# Tuning a minibinder against a DUF1090 protein

Our starting design is a 68-residue helical minibinder, set against a DUF1090 domain-containing protein from Enterobacteriaceae.

Target: MKYSTALALVLLSLSTASQAASLCQQKEQEILREIGYAEKHDNQNRVKGLKKALSEQRANCSDAKLHADHQEKIARQKAEISEREGELAEAKQKGDADKIAKREHKLNEARAELKELEARDY

Starting design: SRAQRFLRRALEDGRVFPDLPFTRRLEARIDRYLATGDPEDLDDLVRFLRRNPSDGGEFLRELERAIQ

This is the structural model for those sequences.
Amino acid sequence: MKYSTALALVLLSLSTASQAASLCQQKEQEILREIGYAEKHDNQNRVKGLKKALSEQRANCSDAKLHADHQEKIARQKAEISEREGELAEAKQKGDADKIAKREHKLNEARAELKELEARDY
Amino acid sequence: SRAQRFLRRALEDGRVFPDLPFTRRLEARIDRYLATGDPEDLDDLVRFLRRNPSDGGEFLRELERAIQ
């Protein structure tokens, strides 16, 4: 029974569908996908930049740093939302309909970006 | 403008930052400003860079020189 549990964990680490890739592995796969997209569209300057990013990623990636940086990005985005809320409130207090519409749009964008950040692991 | 020329060249050069989400969010803001010409979209781009200094600090300094 103990060996079955340990074997299952080892087999899961070898299985493709049930294993969570590390943050560094996930980022490497994202860069590889982006290279393929850039090559398909003949964007060779982008391919060159992405290949450099891939090399640096392979050499220097840390799961702990990716996680910490991700939490920092989320915190900064929440601060931006707070600022956008204040700007909308100011526009409403002044009664400037054109500014109100623009501030609502920017606030909605900031909220959508936070949702996208929170949906990612890094 | 010099700022628009700088930004268009950055897109054409395919400039990539280590954080791919930052790169995409930056490009979206550049595209918006280049499409609208609205000074508030440039202001939003600058504010975005200021809030992400570890990713965009050098790019912000380049952009500020182009604005002057």

The binder's V16, in a loop, and L20, in its second helix, rest against the target's helices, while the second and third helices present a long run of charged side chains to a highly charged surface. Nothing here is measured: the structures and binding effects are all computational predictions.

Each candidate is compared with the best design so far, the parent. Substitutions are always in the binder.

## 1. G14E and D44Q

If we substitute G14E and D44Q, the binder is predicted to bind less strongly. In the loop, E14 replaces a backbone hydrogen bond to the target's R46 with a salt bridge, and also reaches its N43 and N45. In the third helix, neutral Q44 still touches the target's K106 but forfeits the salt bridges to it and R84. That loss may outweigh the gain.

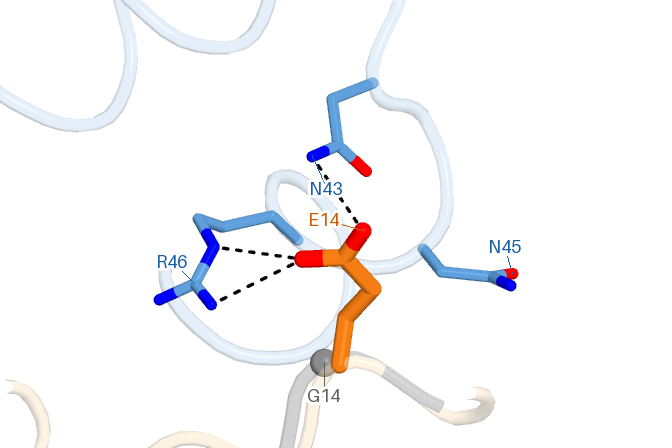
G14E beside the target's N43, N45 and R46, with the old side chain gray, the new one orange and target residues blue. These views use one predicted model apiece and draw its polar contacts as dashes; a bond that most other predictions lack is treated as absent in the text.

## 2. L20Y and E27R

With L20Y and E27R, both in the second helix, we expect the binder to bind less tightly. Tyrosine keeps leucine's contact with the target's I31 but loses E30. Reversing the charge at 27 breaks a salt bridge to the target's R46. Either could be responsible.

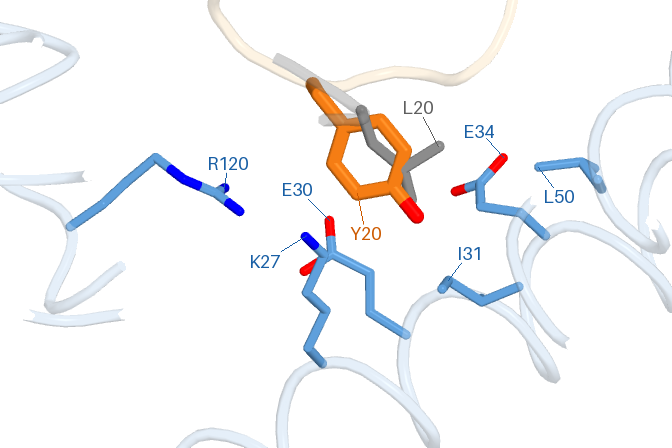
L20Y with the target's E30, I31, E34 and L50.

## 3. R47S and R51S

In our computational screen, R47S with R51S is predicted to weaken binding. These third-helix arginines pair with target glutamates, R47 with E83 and E87, and R51 with E83. Serine is short and uncharged, and of their contacts only the backbone hydrogen bond from 51 to the target's R76 survives.

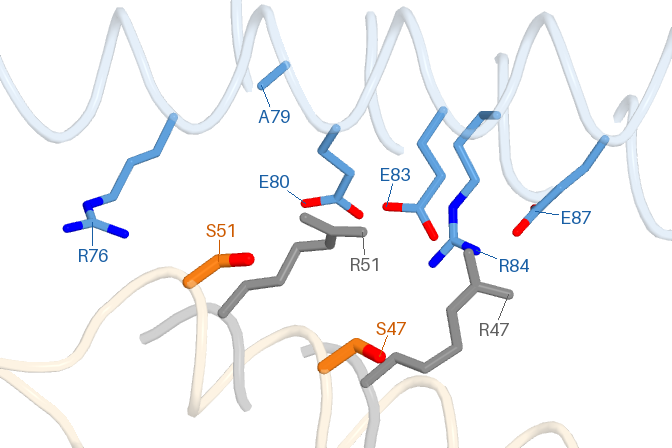
R47S and R51S facing the target's R76, E80, E83 and E87.

## 4. E12R and R29Y

With E12R and R29Y, the binder's predicted hold is about the same. Position 12, in the first helix, only grazes the target's N45 with either charge. In the second helix, position 29 trades a salt bridge to the target's E113 for a hydrogen bond to its E80, apparently an even exchange.

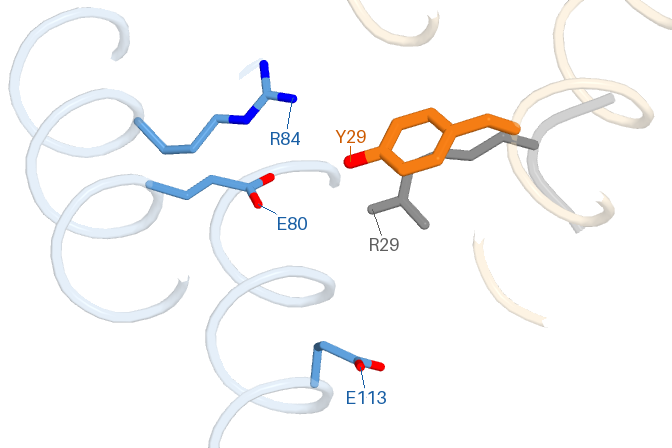
R29Y near the target's E80, R84 and E113.

## 5. L20F

L20F leaves the binder's predicted potency essentially unchanged. The larger ring retains the target's E30 and I31 and extends to E34 and L50. This patch accommodates phenylalanine, but the extra contact brings no clear benefit.

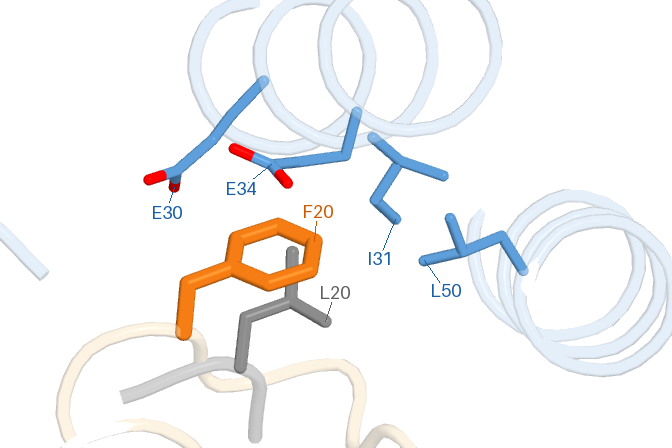
L20F against the target's E30, I31, E34 and L50.

## 6. R2E and R29Y

If we pair R2E with R29Y, the binder should bind about as strongly, by our calculations. Position 2, in the first helix, makes no lasting target contact before or after. Y29 again swaps the target's E113 for E80, suggesting that the salt bridge here is replaceable.

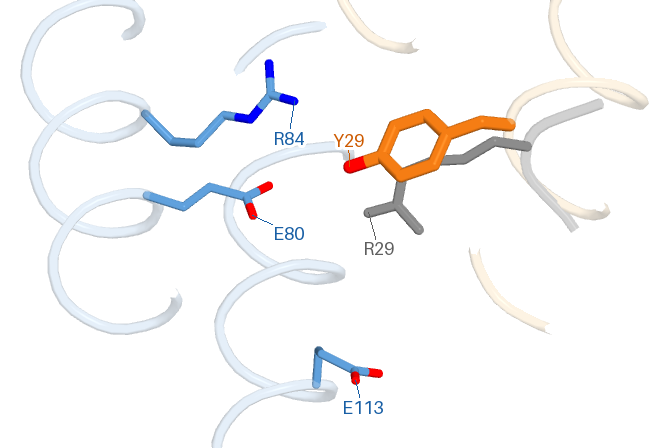
R29Y with the target's E80, R84 and E113.

## 7. P21R

With P21R, the binder is expected to bind more tightly. Proline, early in the second helix, lies against the target's R120. Arginine keeps that contact and adds a hydrogen bond to the backbone of the target's terminal Y122. Its reach plausibly compensates for bringing positive charges together. This candidate becomes the parent.

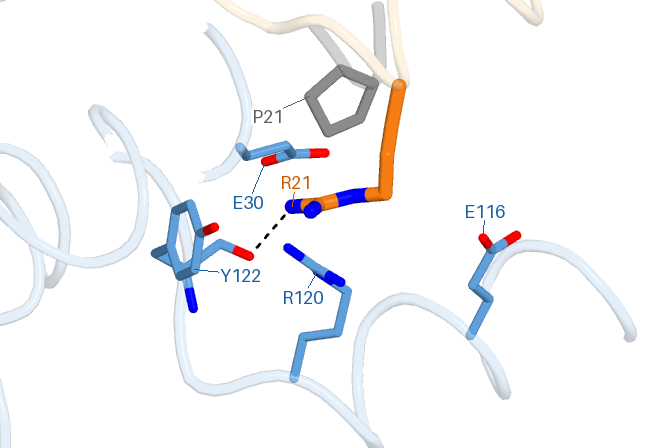
P21R near the target's E30, E116, R120 and Y122.

## 8. R25G and D44Y

Our screen predicts that R25G with D44Y weakens binding sharply. Glycine gives up contact with the target's E113 and a salt bridge to E116, and may also destabilize the second helix. Tyrosine at 44 loses the salt bridges to the target's R84 and K106, merely brushing E109. We cannot apportion the damage.

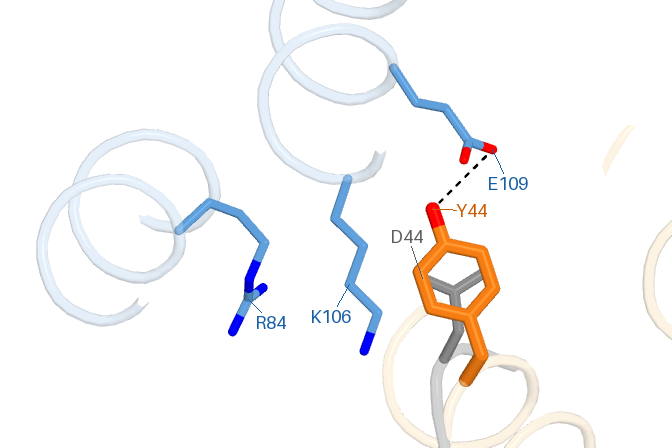
D44Y beside the target's R84, K106 and E109.

## 9. E40K and R47I

With E40K and R47I, the modelled hold loosens greatly. In the third helix, lysine replaces a salt bridge to the target's R103 with a like-charge approach to its K102. Isoleucine abandons the target's E80, E83 and E87, all paired with R47 in this parent. Both substitutions appear to spoil the charge match.

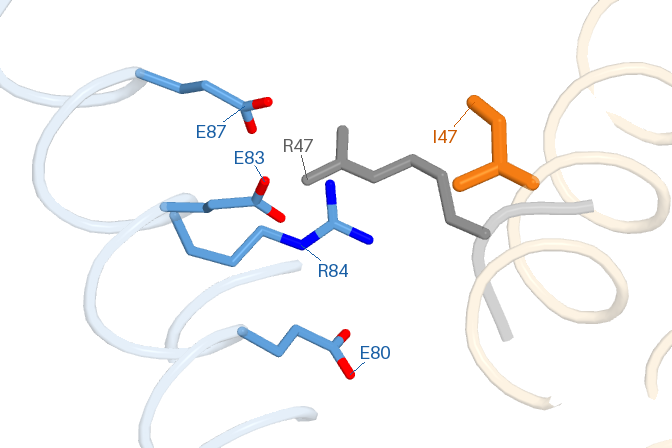
R47I opposite the target's E80, E83, R84 and E87.

## 10. R47Q and P53E

R47Q with P53E renders the binder less potent in our predictions. Glutamine is polar but uncharged, and only skims the target's E83 where arginine engaged the whole acidic cluster. At the start of the fourth helix, E53 loses proline's contact with the target's R76 and forms no salt bridge in return.

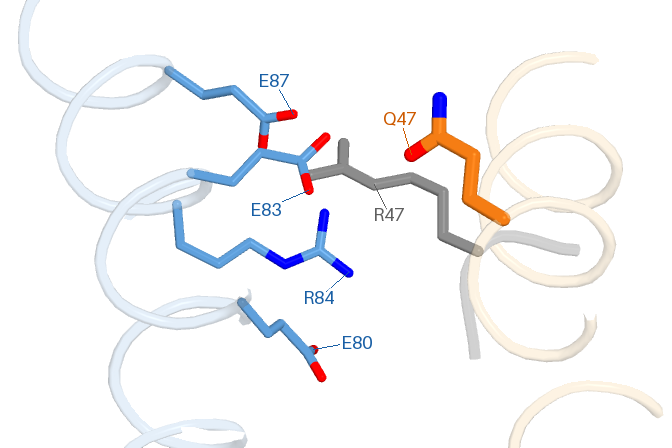
R47Q with the target's E80, E83, R84 and E87.

## 11. E40W

If we introduce E40W alone, the binder is predicted to bind less strongly. Tryptophan leans on the target's E87 and R103 but sacrifices the salt bridge to R103. Bulk alone seems a poor replacement for that polar interaction.

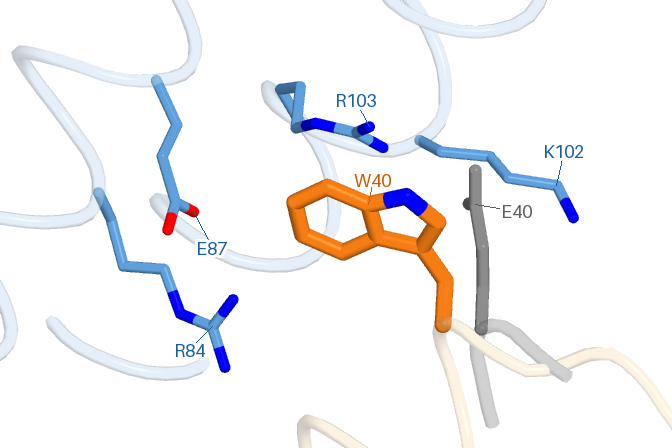
E40W among the target's R84, E87, K102 and R103.

## 12. D13L and R47N

With D13L and R47N, we expect looser binding. Position 13, in the first helix, remains on the fringe of the target's N45, while asparagine at 47 loses touch with the target's glutamates. Every replacement of R47 has come with a predicted loss, which suggests a need for length and positive charge, although none is tested alone.

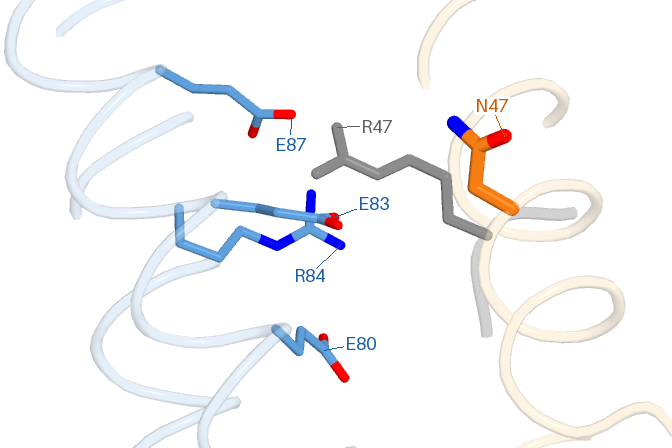
R47N across from the target's E80, E83, R84 and E87.

## 13. D13L and L20I

Our calculations predict that D13L with L20I weakens binding. L13 again hardly meets the target's N45, and I20 touches the target's E30, I31 and E34 just as leucine does. These contacts do not explain the result, though the binder's R25 does lose its grip on the target's E113 and E116.

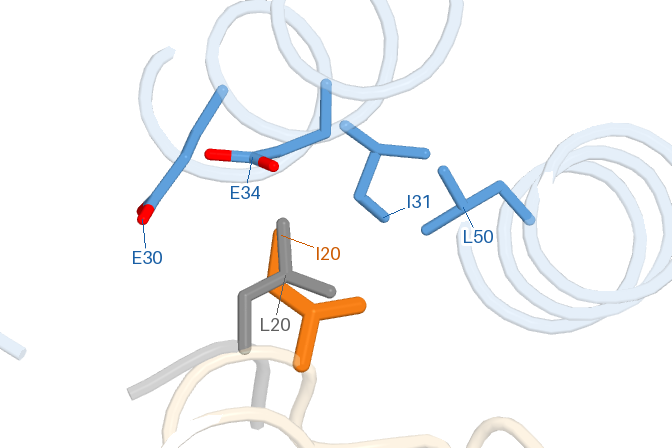
L20I against the target's E30, I31, E34 and L50.

## 14. D13T and E40Y

With D13T and E40Y, the predicted hold tightens. T13 stays marginal, near the target's N45. Tyrosine gives up the salt bridge to the target's R103, but lies along K102, R103 and K106 and hydrogen-bonds to R84 and E87. A ring with a hydroxyl may suit these long, polar-tipped side chains, though we cannot credit it separately from D13T. Both substitutions go into the new parent.

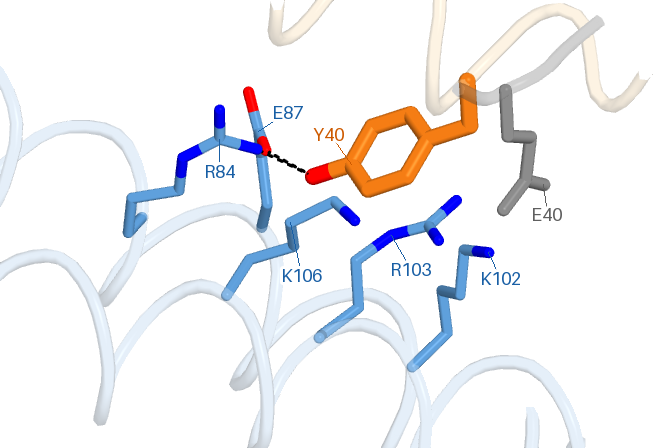
E40Y with the target's R84, E87, K102, R103 and K106.

## 15. R25Y and Y40E

R25Y with Y40E renders the binder neither clearly more nor less potent in the model. Y25 loses arginine's salt bridges but still touches the target's E113 and hydrogen-bonds to E116. E40 exchanges tyrosine's contacts for the original salt bridge to the target's R103. Either the effects offset each other, or Y40 matters less than its contacts suggest.

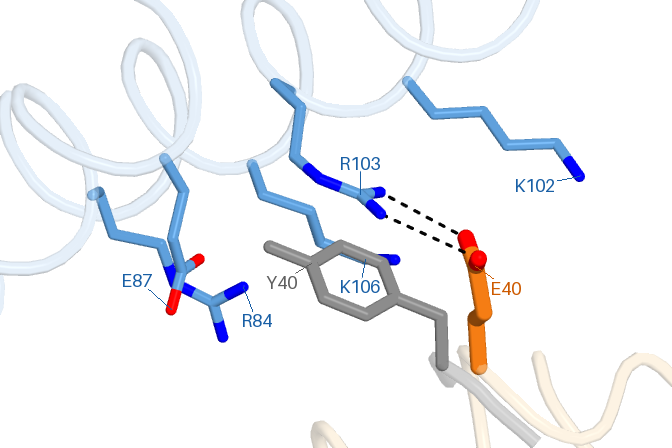
Y40E near the target's R84, E87, K102, R103 and K106.

## 16. P18K and Y40W

If we make P18K and Y40W, the binder is predicted to bind far less strongly. In the loop, lysine loses proline's contact with the target's A53 and, despite a backbone hydrogen bond to its K27, places positive charge near its K65. Tryptophan still lies along the target's K102, R103 and K106 but lacks tyrosine's hydrogen bonds. Both substitutions may contribute.

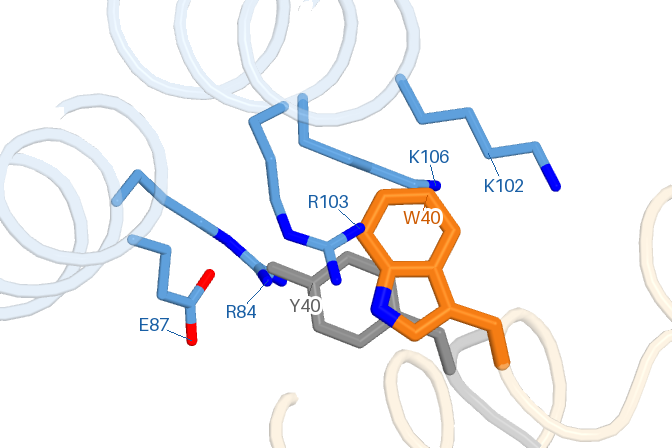
Y40W among the target's R84, E87, K102, R103 and K106.

## 17. R2E and D19N

With R2E and D19N, the binder is expected to bind more tightly. Position 2 still has no steady contact. In the loop, N19 surrenders a salt bridge to the target's K73 and only grazes it and K27. The contacts offer no clear reason for the gain. We keep both substitutions.

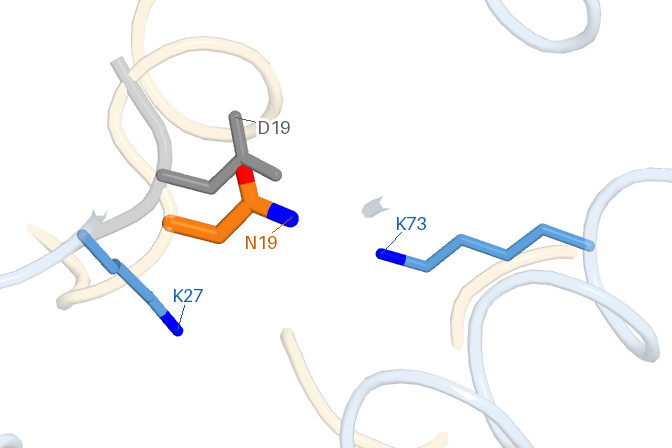
D19N near the target's K27 and K73.

## What this target wants

That last candidate is the best overall. It carries R2E, D13T, D19N, P21R and E40Y, has a confidently modelled interface, and is predicted to bind far better than the start.

Final design: SEAQRFLRRALETGRVFPNLRFTRRLEARIDRYLATGDPYDLDDLVRFLRRNPSDGGEFLRELERAIQ

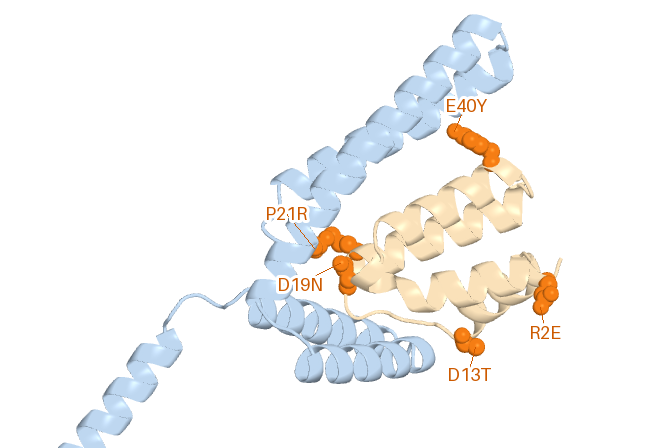
The final complex, with the target pale blue, the binder pale orange and side chains that differ from the start as orange spheres.

The predictions favor matching the target's charges patch by patch. Its E80, E83 and E87 call for long, positive side chains at binder positions 47 and 51. Its R84 and K106 suit aspartate at 44, and its R46 suits glutamate at 27. This evidence comes from paired substitutions, whereas the benefit of arginine at 21, reaching the target's C-terminus, appears on its own.

The binder's V16 and L20 supply hydrophobic contact around the target's L50 and I31, with leucine or phenylalanine acceptable at 20. Positions 25 and 29 appear to accept arginine or tyrosine, either of which can bond to target glutamates. At 40, the predictions favor tyrosine or glutamate, which can each make polar bonds to the target's basic residues.

They argue against short or uncharged replacements at 47, neutralizing 44, and tryptophan or lysine at 40. Glycine at 25 and lysine at 18 also warrant caution, since each accompanies a large predicted loss.